# Designing a minibinder for a Hydra BAG protein

The target is BAG family molecular chaperone regulator 1 from Hydra vulgaris, possibly a single domain of it: MAKEMQKFYISHGSNKFIVELSSNSPTLKELAEVIEEKCNVPVNRQKLVCKGKTLTPLTATLNELKVCTKSKIMVIGKKVDLAEEEALRTIRKTNETASEYLKKLEDIKQEIDGLEKGFLAKELLAESLIKLEKKITILIEEFMTLLDTLDSLVLEESFVDARSNRKSLISKINDYISQADQHEEKIKEISKL

The starting binder has 63 residues: SEEEDETIEEEREFLEQQKRALKEYILEGIKKGYTSFEDAEELRYLIRQYKQVERELEALDAQ

The two are predicted to dock like this:
Amino acid sequence: MAKEMQKFYISHGSNKFIVELSSNSPTLKELAEVIEEKCNVPVNRQKLVCKGKTLTPLTATLNELKVCTKSKIMVIGKKVDLAEEEALRTIRKTNETASEYLKKLEDIKQEIDGLEKGFLAKELLAESLIKLEKKITILIEEFMTLLDTLDSLVLEESFVDARSNRKSLISKINDYISQADQHEEKIKEISKL
Amino acid sequence: SEEEDETIEEEREFLEQQKRALKEYILEGIKKGYTSFEDAEELRYLIRQYKQVERELEALDAQ
Repeated sequence: MAKEMQKFYISHGSNKFIVELSSNSPTLKELAEVIEEKCNVPVNRQKLVCKGKTLTPLTATLNELKVCTKSKIMVIGKKVDLAEEEALRTIRKTNETASEYLKKLEDIKQEIDGLEKGFLAKELLAESLIKLEKKITILIEEFMTLLDTLDSLVLEESFVDARSNRKSLISKINDYISQADQHEEKIKEISKL
Repeated sequence: SEEEDETIEEEREFLEQQKRALKEYILEGIKKGYTSFEDAEELRYLIRQYKQVERELEALDAQ
């Protein structure tokens, strides 16, 4: 009544461990679930590589994928840290909002360019420039609110991706503010004419 | 011994396979471009792992 235990040698970064499966015909999903338990990489983020080939699909048996007992398998996938994931989500939402504001700023730039070409009477030009300047002021305030959100995140030193993404996004938003300032300066130039 | 040399050579082959797989994923990411933070995160991770495999190969060669 001996049941054949299948052993798999798993490498994840510098960590090496053994996974044993007692199923008669284990699936890739069964292997991936044990790997998730041992190294904190979600199944849907795992890339499992054996003999240079990525193993897929999850529903296949290991035998169908030609993965035998004592096979060596590399795990490609970043460990989950729930606190870092929450910070990463906030940064992504902030970036989406910043992109929406940039589109509004780009529309304002096109309106300024059209007014510069002199298609409106002098009185209508002045009214239009005042409205555009107000829109730019509002966008600058919105960009600054996004910077406050990013600055308020508490990021541990180990949150290397969240820290890198925040730094990148702060730089992007400061660039958008600089563009908004340039558009305000352009409005001043047109107003003097 | 020959058995130790064969084990070292098997480990080297495994590390080389890891390196090739990572290189393929990195090249895929470069071709896709870096259009999102998620793309950049994955590429940074892959490059870190590629460098780790290179360090392991260097350590193996130093033995």

The binder's first helix lies across the target's strands, around Met74 and Ile76. Its second reaches the target's helices, where hydrophobic Ile91 and Leu169 sit among charged Arg92 and Asp161. From here on, residues belong to the binder unless marked as the target's. All structures and outcomes are computed predictions, not measurements.

## Helix faces against the target

Round 1 makes Leu22→Gln, Phe37→Met and Glu41→Ile. Leu22 rests on target Met74 and Ile76, Phe37 on target Ile91, Asn95, Asn165 and Leu169, and Glu41 hydrogen-bonds to target Asn165. Would you estimate that predicted binding strengthens, weakens or holds?

Result: It weakens, by this estimate. Gln22 loses target Met74, Met37 loses target Ile91, Asn95 and Leu169, and the hydrogen bond disappears. Poorer hydrophobic packing is plausible, but no single edit can be blamed.

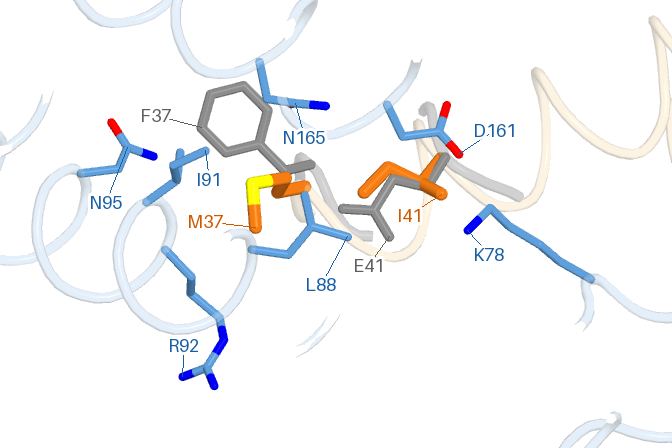
Phe37→Met and Glu41→Ile near target Ile91, Asp161 and Asn165, with old side chains gray, new ones orange and target residues blue. Each close-up shows one of several predicted models, with close polar atoms joined by dashes; the text counts only contacts that most of the models share.

Round 2 makes Leu22→Arg alone, in the first helix over target Met74 and Ile76. Would one anticipate weaker predicted binding than for the starting design?

Result: Yes, binding is predicted to be far weaker, and the binder cannot be placed reliably. This greasy patch probably accommodates a long, charged side chain poorly.

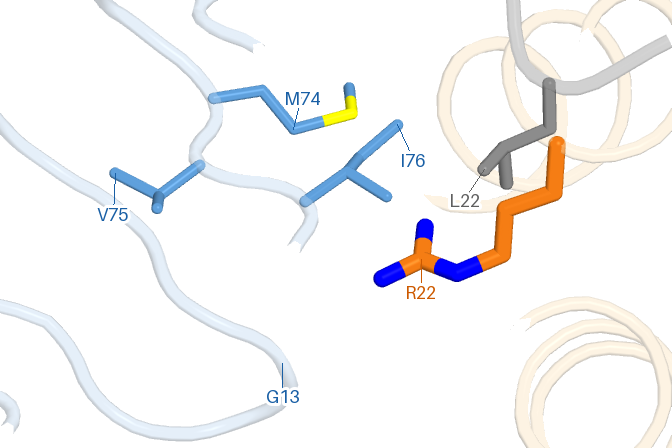
Leu22→Arg near target Met74 and Ile76.

Round 3 combines Gln17→Asn, Phe37→Pro and Glu42→Asp. Gln17 touches target Lys51, Phe37 lies against the target's helices, and Glu42 forms a salt bridge with target Lys47. How does this variant fare?

Result: It is predicted to fare far worse. Asn17 meets target Gly52, Pro37 only grazes the surface, and Asp42 loses the bridge. Besides removing aromatic packing, proline may distort the second helix.

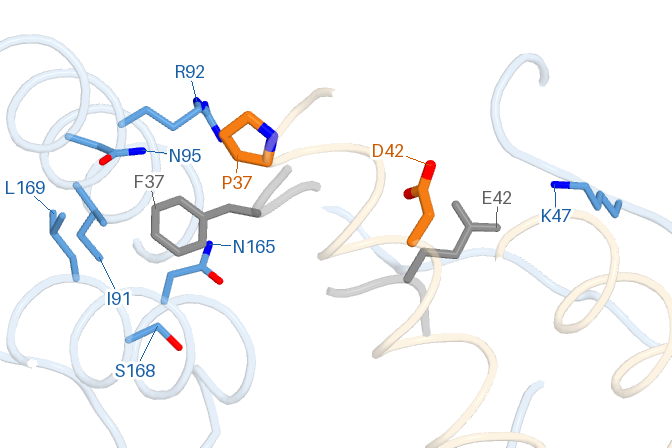
Phe37→Pro and Glu42→Asp near target Lys47, Ile91 and Asn95.

Round 4 makes Glu11→Asp, Phe14→Ala and Tyr25→Leu along the first helix. Glu11 pairs with target Lys16, Phe14 covers target Ser11, Lys72 and Met74, and Tyr25 contacts target Lys47, Thr54 and Ile76. What is your estimate for modelled binding?

Result: Predicted binding weakens. Asp11 pairs with target Lys72, which is also Ala14's only remaining partner, and Leu25 hardly reaches the target. Losing both rings probably leaves the strands poorly covered.

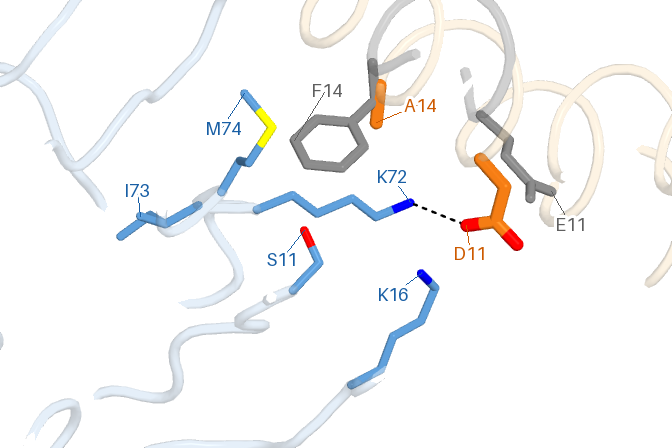
Phe14→Ala and Glu11→Asp near target Ser11, Lys16 and Lys72.

Round 5 makes Gln18→Ile, Leu22→Ala, Leu46→Val and Arg48→Glu. Gln18 hydrogen-bonds to target Ser11, Leu22 covers target Met74 and Ile76, Leu46 brushes the latter, and Arg48 pairs with target Asp161. Should we anticipate a drop in predicted binding?

Result: Yes, binding is expected to be far weaker, with no dependable bound arrangement. Smaller hydrophobic side chains, a lost hydrogen-bonding group and an acid facing target Asp161 could each contribute.

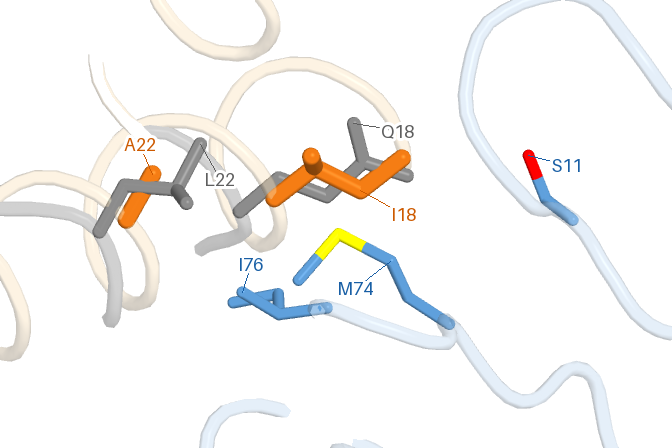
Gln18→Ile and Leu22→Ala near target Ser11, Met74 and Ile76.

## Charges along the second helix

Round 6 makes Glu41→Asn. Glu41 touches target Leu88, hydrogen-bonds to target Asn165 and lies close to target Asp161. How does the variant fare against the starting design?

Result: It fares better in the prediction and becomes the best design so far. Asn41 still touches target Asp161, although Arg48 loses its bridge there, and Phe37 adds target Ser168. A neutral amide probably relieves repulsion between two acids. Isoleucine also removed the charge in round 1, but its companion edits may have masked any benefit.

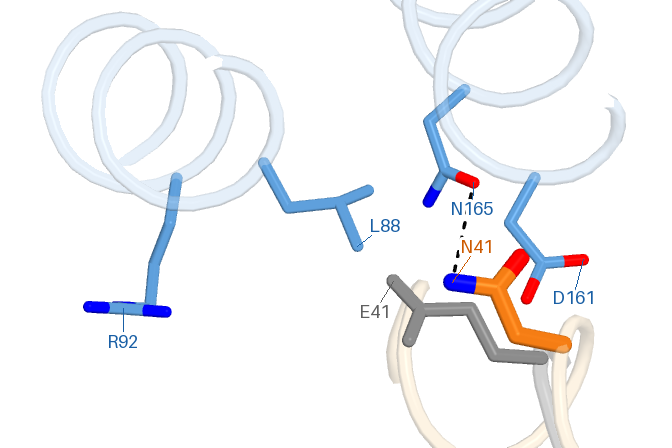
Glu41→Asn near target Leu88, Asp161 and Asn165.

Round 7 keeps Asn41 and makes Glu38→Asp, shortening a side chain that now only skims target Arg92. Does this strengthen, weaken or preserve predicted binding?

Result: It preserves it, by this estimate. Asp38 forms a salt bridge with target Arg92, perhaps worth little because water competes for both charges. The edit is not kept.

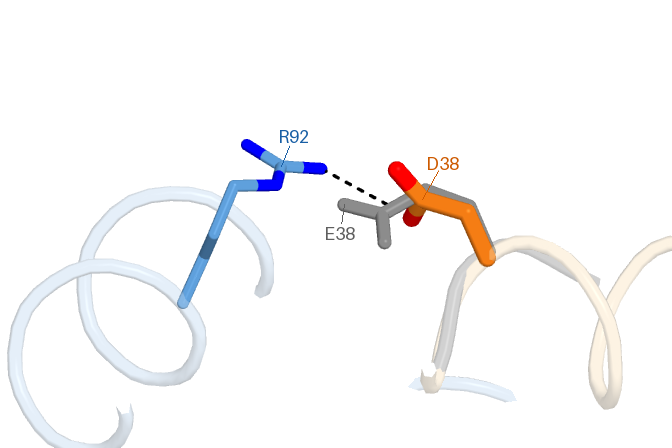
Glu38→Asp beside target Arg92.

Round 8 repeats Glu38→Asp beside target Arg92, adding Glu3→Pro and Tyr34→Pro at loop positions without lasting target contacts. Would one anticipate weaker predicted binding?

Result: No, binding is expected to be comparable. The Asp38 bridge forms again and neither proline engages the target, suggesting these loops tolerate proline. None of the edits carries forward.

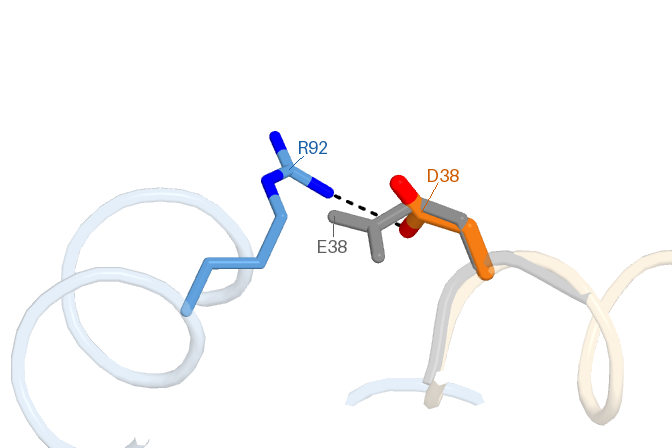
Glu38→Asp with target Arg92.

## The N-terminal loop and both helices

Round 9 makes Glu6→Ile, Glu11→Met and Arg44→Tyr. Loop residue Glu6 has no regular partner, Glu11 pairs with target Lys16, and Arg44 bonds to target Asp161 and Ser164. How does this combination fare?

Result: It is predicted to fare better, and all three edits are kept. Ile6 settles against target Tyr9 and Lys72, while Met11 and Tyr44 make no stable contact. Glu56 takes over target Lys16, and Gln52 meets target Ser14. The loop's new hydrophobic contact may help, though this round does not isolate it.

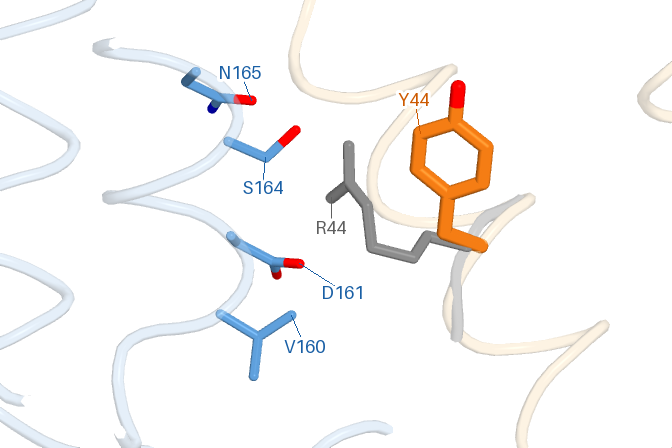
Arg44→Tyr near target Asp161 and Ser164.

Round 10 makes Gln18→Thr, Ala21→Pro, Phe37→Leu and Glu42→Pro. Gln18 bonds to target Ser11, Ala21 grazes target Val49 and Met74, Phe37 spans the helical patch, and Glu42 pairs with target Lys47. Which way would you estimate predicted binding moves?

Result: It weakens, by this estimate, and the binder shifts. Thr18 loses the hydrogen bond, Pro42 loses the bridge, and Leu37 retains only target Asn95 and Asn165. Pro21 contacts target Val49 and Gly52, but a proline in each helix likely strains the backbone.

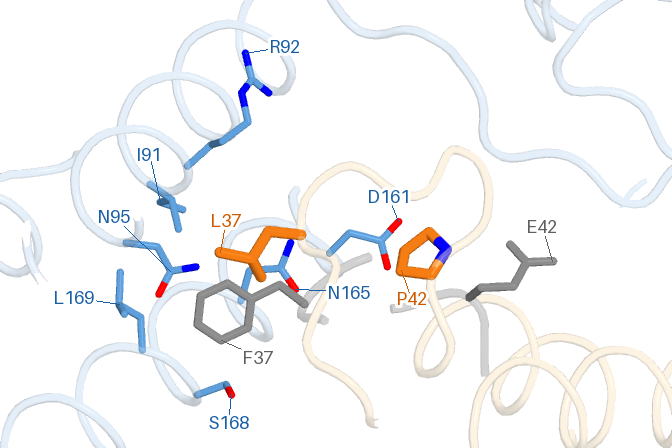
Phe37→Leu and Glu42→Pro near target Asn95, Asp161 and Asn165.

Round 11 makes Phe14→Pro, Tyr25→Trp, Phe37→Tyr and Glu38→Ala. Phe14 and Tyr25 cover the target's strands and Phe37 its helices, while Glu38 currently pairs with target Arg92. Is this variant expected to bind less well than the best design so far?

Result: Yes, binding is expected to be far weaker. No trustworthy placement emerges, so contacts cannot identify the cause. A helix-breaking proline, bulkier rings and a removed charge are all candidates.

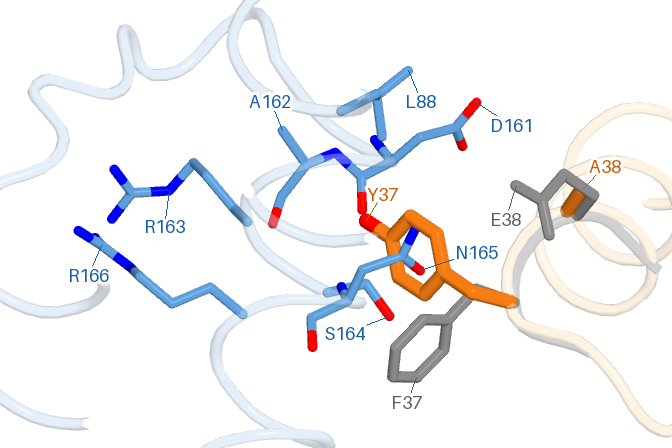
Phe37→Tyr and Glu38→Ala, overlaid on the earlier design's pose, near target Leu88, Asp161 and Asn165.

Round 12 makes Glu4→Asp, Ile6→Val and Gln49→Met. In the loop, Glu4 has no fixed partner and Ile6 touches target Tyr9 and Lys72. In the second helix, Gln49 brushes target Gly13. How does this variant compare with the best design so far?

Result: It fares far worse in the prediction. Met49 rests on target Gly13 and Asp4 stays free, but Val6 disengages and Gln18 loses its bond to target Ser11. Valine may be too short to hold the loop down.

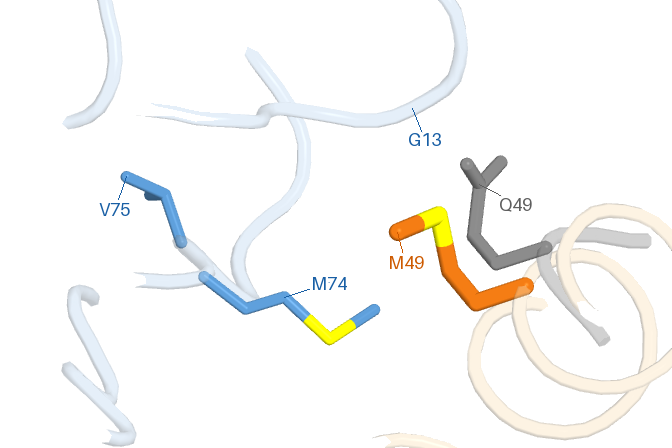
Gln49→Met near target Gly13, Met74 and Val75.

Round 13 makes Glu3→Lys, Leu22→Met and Glu38→Pro. Glu3 is unengaged, Leu22 sits on target Met74 and Ile76, and Glu38 pairs with target Arg92. Is predicted binding strengthened, weakened or preserved?

Result: It weakens greatly, by this estimate, leaving the binder's position uncertain. Methionine is hydrophobic but may fit less snugly than leucine, and Pro38 may disturb its helix. These effects cannot be separated.

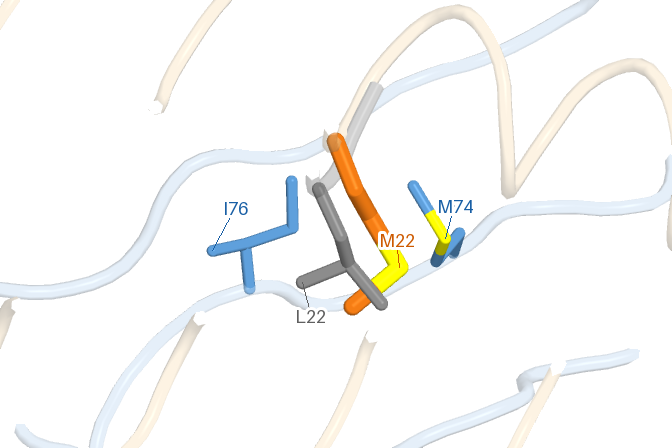
Leu22→Met near target Met74 and Ile76.

Round 14 makes Asp5→Glu, Asn41→Glu and Glu42→Met. Loop residue Asp5 lacks a stable contact, Asn41 touches target Asp161, and Glu42 pairs with target Lys47. Would one anticipate weaker predicted binding?

Result: Yes, binding is predicted to be weaker. Glu41 finds target Lys78, but Glu5 and Met42 have no steady partners, and Phe37 loses target Ile91, Asn95 and Ser168. This agrees with a preference for Asn41, though the lost bridge at position 42 may also matter.

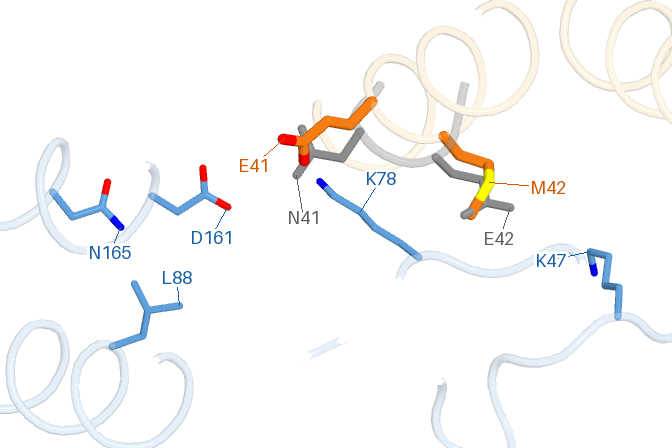
Asn41→Glu and Glu42→Met near target Lys47, Lys78 and Asp161.

## The surface of the target's strands

Round 15 makes Glu2→Arg, Glu3→Pro, Asp5→Gly and Tyr25→Phe. The three loop residues have no lasting contacts, while Tyr25 lies on target Lys47 and Ile76 and hydrogen-bonds to target Thr54. How does this variant fare?

Result: It is predicted to fare better, and all four edits are kept. Pro3 lies against target Tyr9, Lys16 and Ile18, Gly5 skims target Tyr9, and Arg2 stays free. Phe25 trades the hydrogen bond for contact with target Val49. Arg48 regains its salt bridge as Glu42 loses its own. Added nonpolar packing may explain the gain. Since Pro3 found no partner in round 8, its contacts probably depend on neighbours such as Ile6 or Gly5.

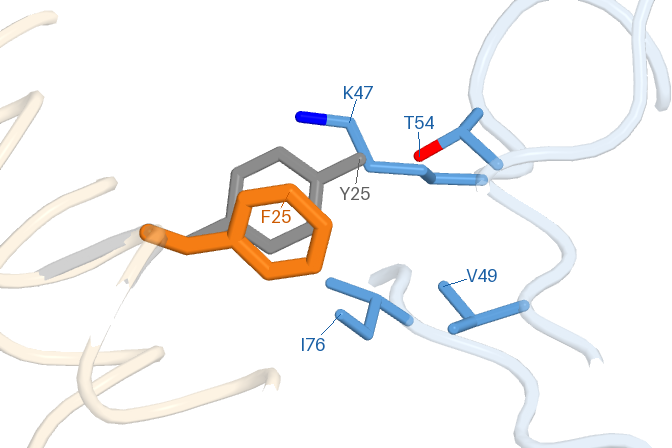
Tyr25→Phe near target Lys47, Val49, Thr54 and Ile76.

Round 16 makes Ile6→Ala alone, where the loop rests on target Lys72. What is your best estimate of the effect on modelled binding?

Result: Predicted binding weakens sharply. Ala6 loses that contact, and both Pro3 and Glu56 let go of target Lys16, although some helix contacts return. Together with the valine variant, this suggests that isoleucine's bulk anchors the loop.

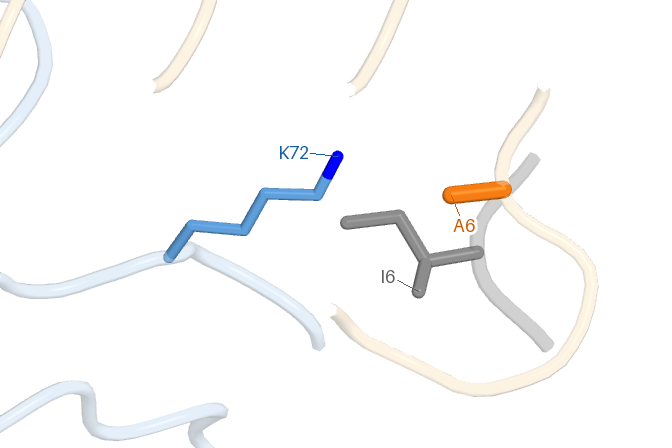
Ile6→Ala beside target Lys72.

## The whole interface

The best design overall comes from round 15 and includes the edits of rounds 6 and 9. Its interface is confidently modelled, and it is predicted to bind far better than the start.

Its sequence is: SRPEGITIEEMREFLEQQKRALKEFILEGIKKGYTSFEDANELYYLIRQYKQVERELEALDAQ

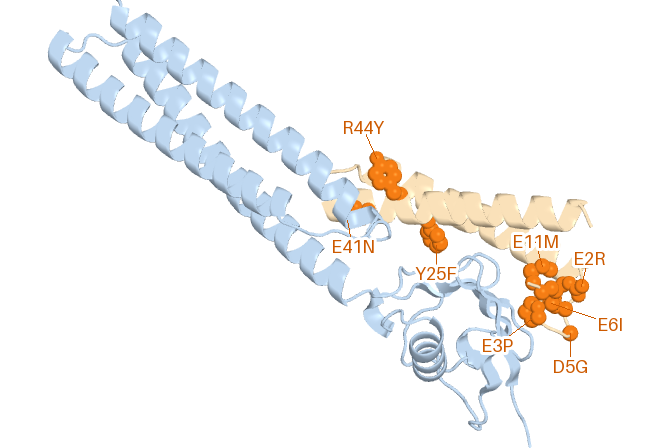
The final complex, with the target pale blue, the binder pale orange and side chains that differ from the start as orange spheres.

The predictions favor hydrophobic cover across the target's strands: Pro3 and Ile6 from the loop, Phe14, Leu22 and Phe25 from the first helix, and Tyr45 and Leu46 from the second. Against the target's helices, they favor the ring of Phe37 and a small, neutral Asn41 beside target Asp161. Single edits support the choices at positions 6, 22 and 41, while the others rest on grouped edits or modelled contacts.

Polar partners complete the interface: Gln18 with target Ser11, either acid at 38 with target Arg92, Arg48 with target Asp161, and Glu56 with target Lys16. The predictions argue against shrinking Ile6, putting arginine at 22 or keeping glutamate at 41. Less directly, they also disfavor removing the interface's aromatic rings or placing proline within either helix.